Researcher: A tyrosine sits midway along an exposed strand of the target, a phage ABA sandwich domain-containing protein. How does this minibinder meet it?
Target sequence: MSDRELIRLAAKAAGVNGPQVQGFDGMVIGNERDGHIFWNPLKDNGDALRLAVDLRMEVYHGEDEGAAVYASYTNPSRAAIAYMIEYYDDINNMGDPYAATRRAIVRAAAQIGENNGN
Starting binder: GELLAELGPVRARLVEGADGEPAPYRLVEIEAGPTITIFVPAELVRDRADAEELVRELAPLVRSIPDREELLRELFRAIRRVHRRIRRR

Computed backbone of the complex, before any changes:
């Protein structure tokens, strides 16, 4: 699954509305009159943090053997759980714990967005 | 998808991905009145042995926790425990 698709599905889960424009993986929020805000929780720490908070995610960092982070989303109304892990040394994360954290959050949100059709 | 393990009300399955690619996750289904759906990354359930360990951890919770919100929270905690245990190997 591409980063562009992950972000689209995460946006769907979070109720973030806006188009994905050519040349950007993220969502574009706003309009020409009021200006545009770019939303990309894979790249922006603030966007990722807001996503995790808005979806009431639990985020855990590897304590023992790992440079790993876990993000989970639990939706009691739909009886659904998304549990995602990202290793710091995964090729997508390149040893960056912040990238791994953002990716785990986005993957958890995207999984719910994909399976709920929102 | 292909059943990897089952114990009582809990089943773990493979999921077929798009375009013939393997899905990056596994599906855990729990029969607790309505079906509870759990998505876990494929690396947590790599084979049948992993799947058997997971369903063994989850199945007792379904019988012992009648409240849906509490059950969901305890299922997540159990998945985290199993994951930590698998990673130590």
């Amino acid at each position: 699954m591409s980063d562009r698709e992950l972000i689209r599905l995460a946006a769907k889960a979070a109720g973030v509305n806006g188009p994905q424009v050519q040349g950007f993986d993220g969502m574009v929020i706003g309009n020409e009159r009021d200006g545009h805000i770019f939303w990309n929780p894979l790249k922006d720490n603030g966007d990722a943090l807001r996503l995790a908070v808005d979806l009431r995610m639990e985020v855990y960092h590897g304590e023992d053997e790992g440079a790993a982070v876990y993000a989970s989303y639990t939706n009691p109304s739909r009886a659904a759980i998304a549990y995602m892990i990202e290793y710091y040394d995964d090729i997508n994360n390149m040893g960056d714990p912040y990238a791994a954290t953002r990716r785990a959050i986005v993957r958890a949100a995207a999984q719910i967005g994909e399976n709920n059709g929102n | 998808g292909e059943l990897l393990a089952e114990l009582g009300p809990v089943r773990a399955r493979l999921v077929e991905g798009a375009d013939g690619e393997p899905a990056p996750y596994r599906l855990v289904e729990i029969e607790a009145g309505p079906t509870i759906t759990i998505f876990v990354p494929a690396e947590l359930v790599r084979d049948r042995a992993d799947a058997e360990e997971l369903v063994r951890e989850l199945a007792p919770l379904v019988r012992s926790i009648p409240d849906r919100e509490e059950l969901l929270r305890e299922l997540f905690r159990a998945i985290r425990r199993v994951h930590r245990r698998i990673r130590r190997r």

Modeller: That is the target's Tyr83. The binder's fourth strand pairs with that strand through backbone hydrogen bonds, while Phe76 and Ile79 from the binder's second helix pack against the tyrosine. All structures and binding effects here are computed, and only experiments could confirm them.

Researcher: What does T37S do in the binder's pairing strand?

Modeller: Predicted binding is essentially unchanged, so the replacement is not kept. Thr37 makes backbone hydrogen bonds to the target's Ala79 and Ile81. Serine, a methyl group smaller, keeps the Ile81 bond and packs against the target's Ala80, but loses the Ala79 bond. The changes may offset each other.

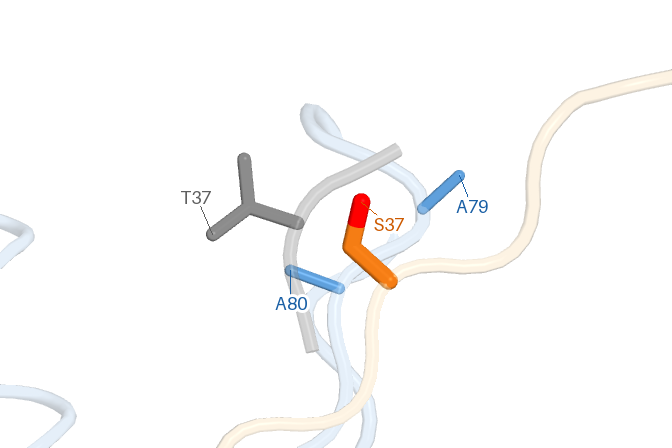
T37S near the target's Ala79 and Ala80, with the old side chain gray, the new one orange and target residues blue. Dashes in these pictures mark polar contacts in a single prediction; some don't hold up in repeat predictions, and the text doesn't count them.

Researcher: And I36L, next door?

Modeller: Predicted binding stays about level, and the starting design remains the current lead. Ile36 only grazes the target's Ala79, and leucine grazes that residue and Ile81. Elsewhere, the binder's Arg80 gains a hydrogen bond to the target's Tyr83, while its Tyr25 and Phe39 lose their packing against Gln111.

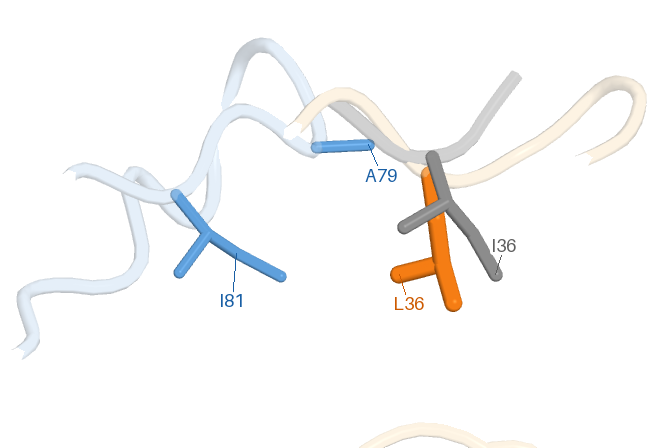
I36L near the target's Ala79 and Ile81, with the old binder laid onto the new pose.

Researcher: What about H83A, in the binder's second helix?

Modeller: Predicted binding is much stronger, and this variant becomes the current lead. His83 packs against the target's Ile85, whereas Ala83 makes a backbone hydrogen bond to the target's Tyr87. The binder's Glu43 also gains a salt bridge to Arg107, and its Arg80 hydrogen-bonds to the target's Tyr83. Removing the bulky ring plausibly lets the helix settle more favorably.

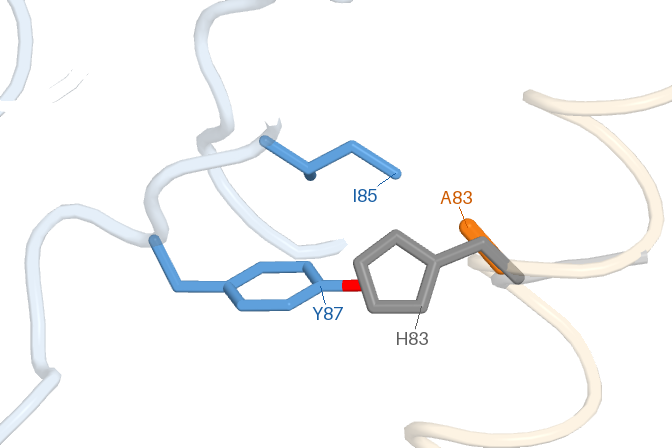
H83A beside the target's Ile85 and Tyr87, with the old binder laid onto the new pose.

Researcher: How does the binder fare with E43K and R80L together?

Modeller: Predicted binding is far weaker, with no reliable bound arrangement, so neither is kept. In the current lead, loop residue Glu43 pairs with the target's Arg107, which lysine would be expected to repel. Helix residue Arg80 lies against the target's Tyr60, Tyr70 and Tyr83, hydrogen-bonding to the last, which leucine's side chain cannot do. Either replacement could be responsible.

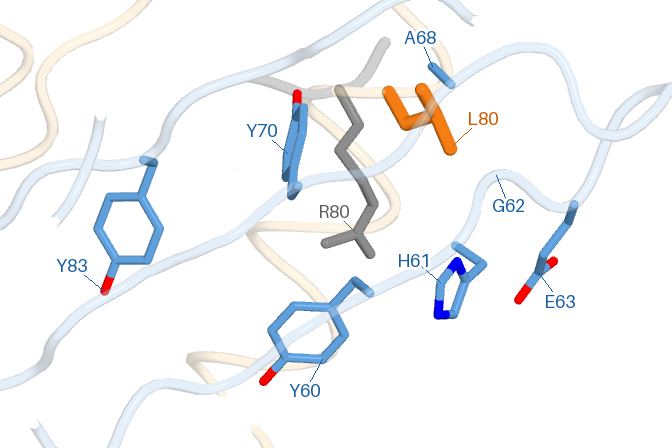
R80L with nearby target residues, including Tyr60, Tyr70 and Tyr83.

Researcher: What happens with R80V alone?

Modeller: Again predicted binding is much weaker, and the variant is discarded. Its placement is too uncertain to describe new contacts. Arginine's long chain and flat, charged tip suit a cluster of tyrosines, offering both packing and hydrogen bonding. Valine is short, nonpolar and less comfortable in a helix, so it probably cannot fill that role.

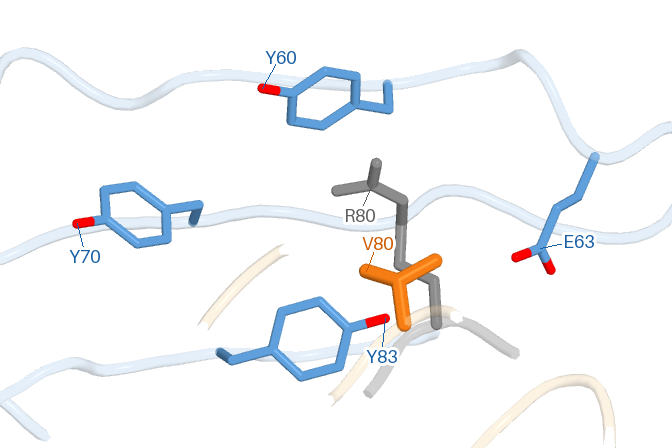
R80V with the target's Tyr60, Glu63, Tyr70 and Tyr83.

Researcher: Back on the binder's pairing strand, what does F39D do?

Modeller: It makes predicted binding weaker, so Phe39 stays. Both residues form backbone hydrogen bonds to the target's Ile81 and Tyr83 and pack against Gln111. Aspartate even adds hydrogen bonds to the target's Gln111 and Asn115. These apparently fail to make up for losing the ring, perhaps because a charged group gives up favorable contact with water on entering the interface.

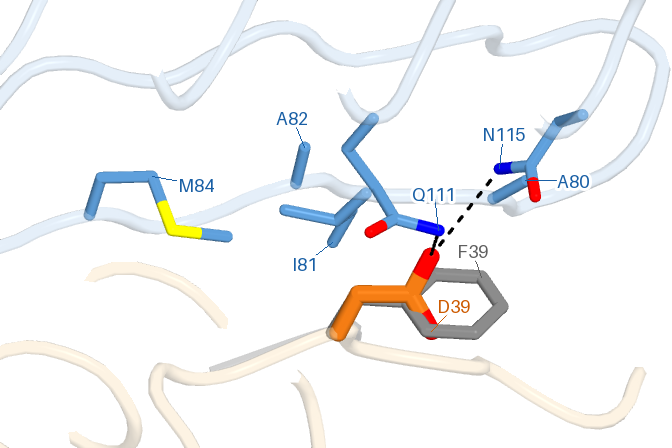
F39D among target residues including Ile81, Met84, Gln111 and Asn115.

Researcher: Suppose the binder takes both Y25M and F76L.

Modeller: Predicted binding becomes far weaker, and both are dropped. Tyr25, on the third strand, packs against the target's Gln111 and Glu114 and hydrogen-bonds to the latter; methionine contacts Met84 instead. Phe76 covers the target's Ser72, Ile81 and Tyr83, while leucine reaches only Tyr83. The binder's Ala83 also loses its bond to the target's Tyr87. Losing aromatic coverage is a likely cause, though this variant cannot divide the blame.

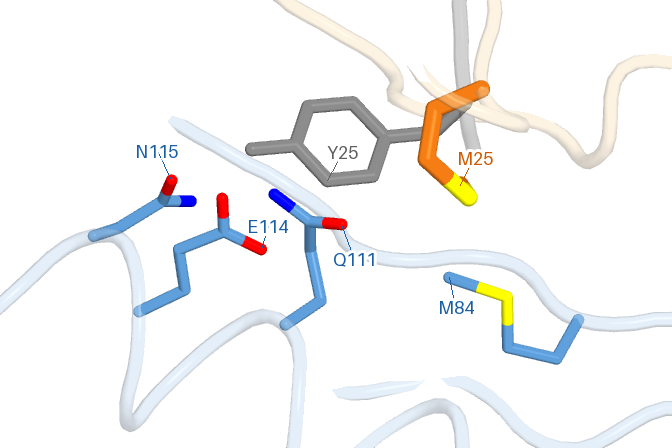
Y25M near the target's Met84, Gln111, Glu114 and Asn115.

Researcher: What does I36L do now that the binder carries Ala83?

Modeller: This time predicted binding is weaker, and Ile36 is retained. Either side chain only brushes the target's Ile81. The binder's Phe39 loses contact with Gln111, although Pro24, Tyr25 and Phe39 gain contacts with the target's Glu114, Met1 and Ala80, respectively. The contacts offer no clear explanation.

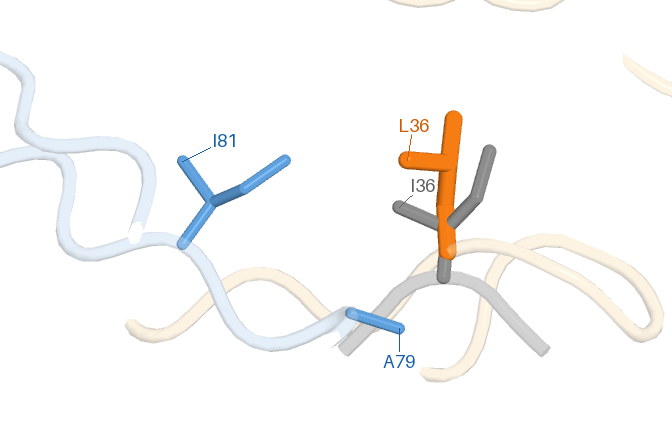
I36L beside the target's Ala79 and Ile81.

Researcher: And F76L by itself?

Modeller: Predicted binding is weaker, so the current lead stands. The binder's Leu76 still meets the target's Tyr83 but gives up the ring's contacts with Ser72 and Ile81. A hydrophobic side chain alone seems insufficient without phenylalanine's breadth. The drop is smaller than with the paired replacements, suggesting that Y25M also contributed there.

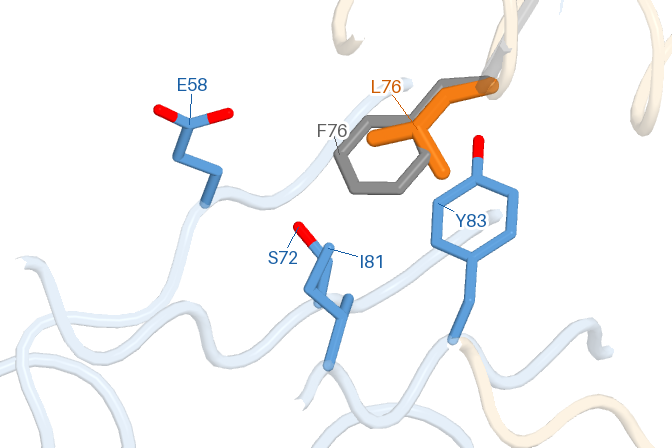
F76L with the target's Glu58, Ser72, Ile81 and Tyr83.

Researcher: How about F76R at that same position?

Modeller: The result is much weaker predicted binding, and Phe76 stays. Arginine keeps contact with the target's Tyr83, forms a salt bridge to Glu58 and hydrogen-bonds to Ser72 and Thr74, but leaves Ile81. Despite some new contacts elsewhere, the binder loses Pro41's packing on Ile85, Arg80's bond to Tyr83 and Ala83's bond to Tyr87. The new polar interactions seem to come at the expense of the surrounding fit.

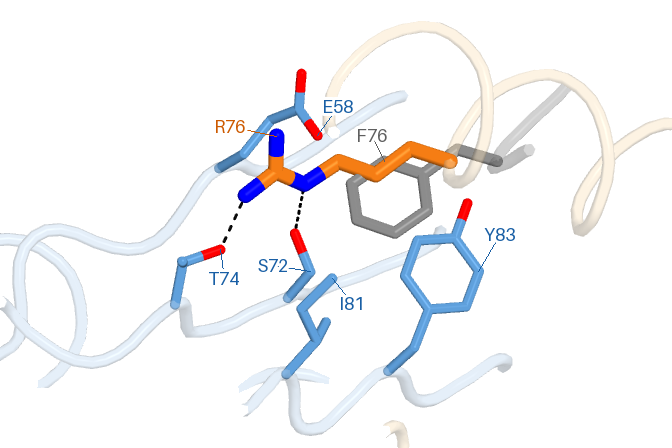
F76R among the target's Glu58, Ser72, Thr74, Ile81 and Tyr83.

Researcher: What does T37S do on the current lead?

Modeller: Here predicted binding is stronger, and Ser37 joins Ala83 in the current lead. Serine keeps threonine's backbone bond to the target's Ile81 and adds packing against Ala80, while the binder's Tyr25 gains a hydrogen bond to the backbone of Gln111. In this background Thr37 already lacks the bond to the target's Ala79, which may be why the same replacement now helps.

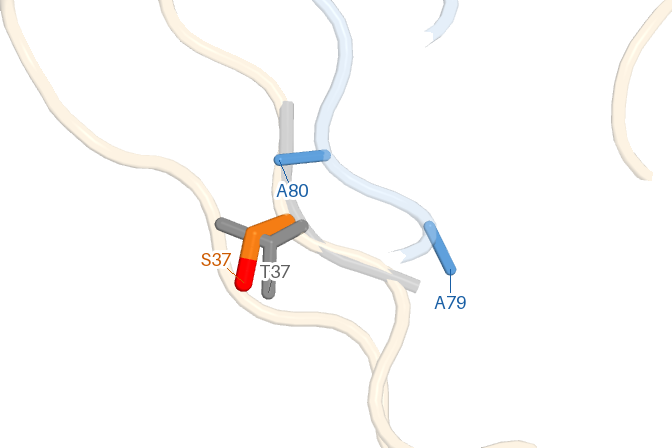
T37S beside the target's Ala79 and Ala80.

Researcher: What comes of Y25W, on the binder's third strand?

Modeller: Stronger predicted binding, so it is carried forward. Tyr25 packs against the target's Met84 and Gln111 and bonds to the Gln111 backbone. Tryptophan keeps that packing, extends it to Met1, Ala110 and Glu114, and hydrogen-bonds to Glu114 instead. Its larger ring system probably covers this patch between the target's strand and helix better than tyrosine or the flexible methionine.

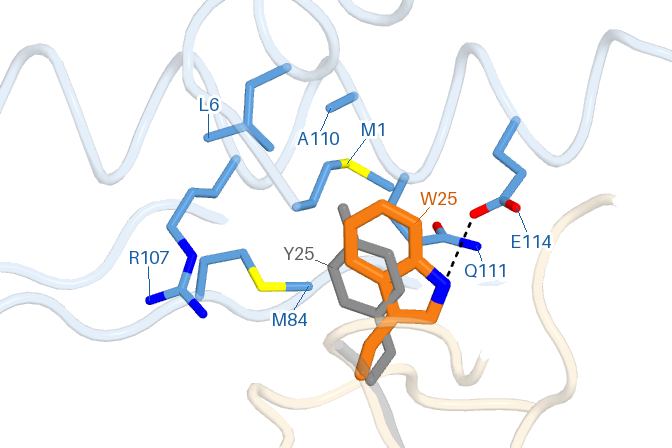
Y25W among target residues including Met1, Met84, Ala110, Gln111 and Glu114.

Researcher: And G17L with P34E, both in binder loops?

Modeller: Predicted binding is stronger, and both enter the current lead. Gly17 hardly contacts the target's Glu114, whereas leucine packs against it and Met1. The binder's Ala18 gains a backbone hydrogen bond to Glu114, while Trp25 gives up its own bond there and its Met1 contact. Neither Pro34 nor Glu34 touches the target consistently. Leucine's added surface is a plausible explanation, but the effects are not separated.

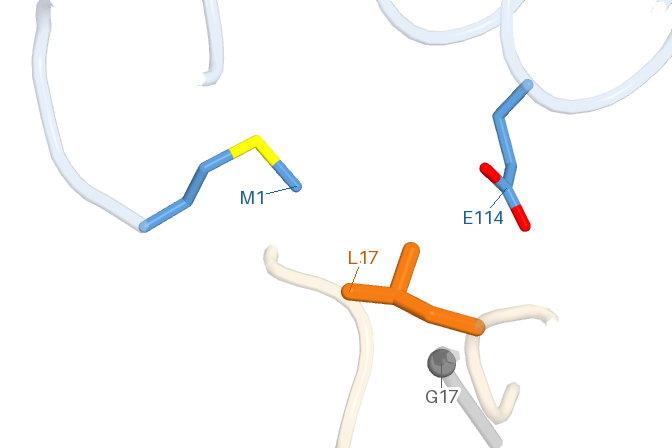
G17L near the target's Met1 and Glu114.

Researcher: What about R84V, in the binder's second helix?

Modeller: There is no appreciable change in predicted binding, and Arg84 remains. Arginine only skims the target's Asp64, Glu65 and Tyr87, and valine skims the latter two. Although acidic residues are nearby, this peripheral positive charge appears to contribute little.

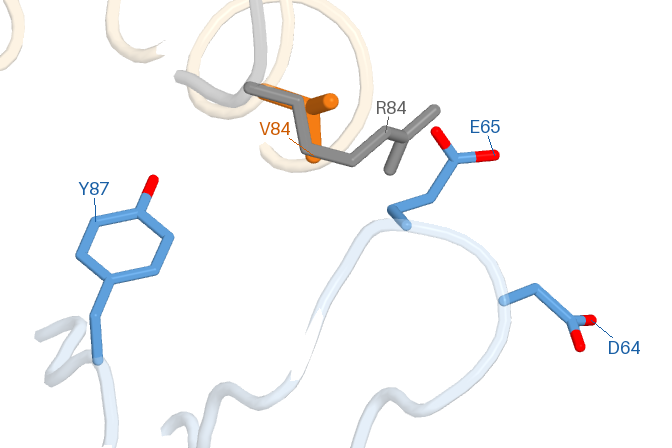
R84V near the target's Asp64, Glu65 and Tyr87.

Researcher: How do E69K and R80K fare together in that helix?

Modeller: They give weaker predicted binding and are not adopted. Binder position 69 has no persistent target contact with either side chain. Lys80 keeps arginine's charge and its packing against the target's Tyr70 and Tyr83, but loses the Tyr60 contact and the hydrogen bond to Tyr83. That suggests arginine's shape matters as well as its charge, though E69K could also contribute.

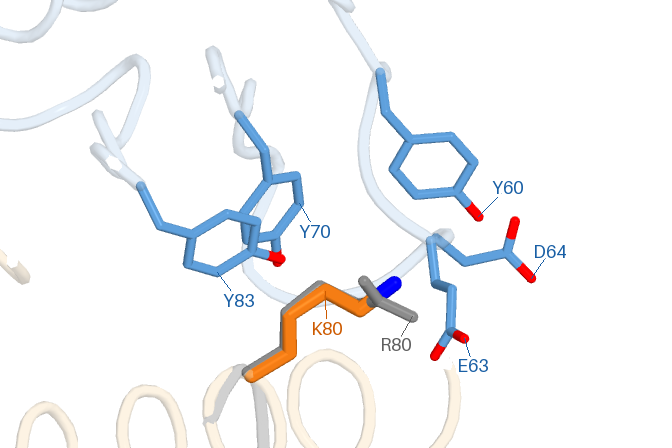
R80K with target residues including Tyr60, Tyr70 and Tyr83.

Researcher: What does E43A do in the loop after the binder's pairing strand?

Modeller: Predicted binding is weaker, so Glu43 stays. Glutamate forms a salt bridge with the target's Arg107 but also sits near the like-charged Glu86. Alanine removes both interactions and makes no lasting contact of its own. The attraction apparently outweighs the repulsion.

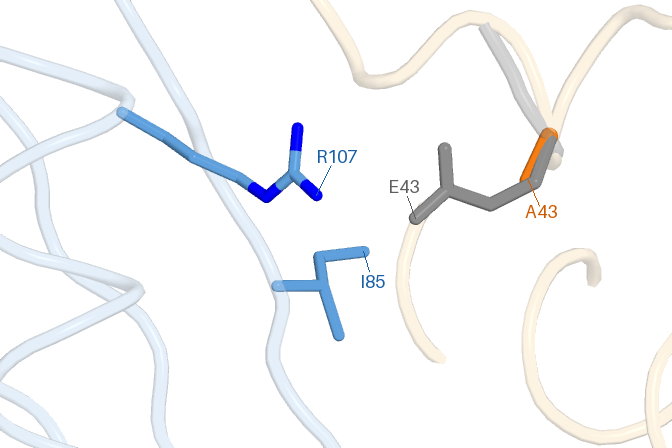
E43A near the target's Ile85 and Arg107.

Researcher: Which design is best overall?

Modeller: The one carrying G17L, Y25W, P34E, T37S and H83A. Its predicted binding is much stronger than the starting design's, and its interface is modelled with confidence.
Final binder: GELLAELGPVRARLVELADGEPAPWRLVEIEAGETISIFVPAELVRDRADAEELVRELAPLVRSIPDREELLRELFRAIRRVARRIRRR

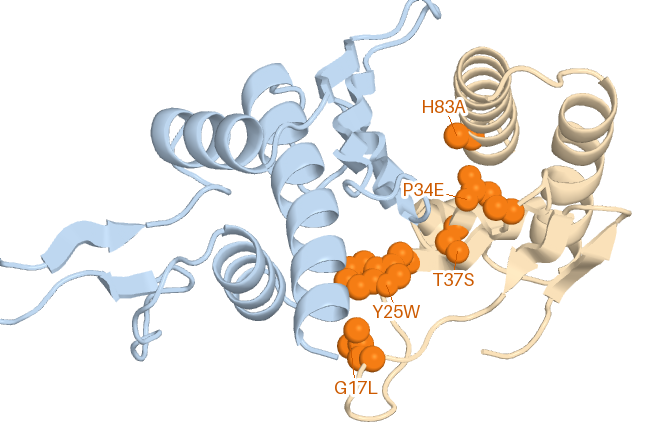
The final complex, with the target pale blue, the binder pale orange and side chains that differ from the start as orange spheres.

Researcher: So what does this target want from a binder?

Modeller: The predictions favor a strand whose backbone pairs with the target's Ala79, Ile81 and Tyr83, with a small serine at binder position 37 and phenylalanine at 39. On the binder's helix, they favor Phe76 over the target's Ile81 and Tyr83, Arg80 against the tyrosine cluster, and a small alanine at 83 near the target's Tyr87.

Toward the target's helix, they favor a broad aromatic, Trp25, against Met84, Ala110, Gln111 and Glu114, and an acidic Glu43 facing Arg107. Leu17 against the target's Met1 and Glu114 also looks useful, though it is seen only alongside Glu34.

They disfavor shortening the binder's Arg80, removing Glu43's charge, restoring histidine at 83, or replacing Phe76 with leucine. Above all, avoid trading the binder's Phe39 or Phe76 for a charged residue: predicted binding is weaker even when new hydrogen bonds form.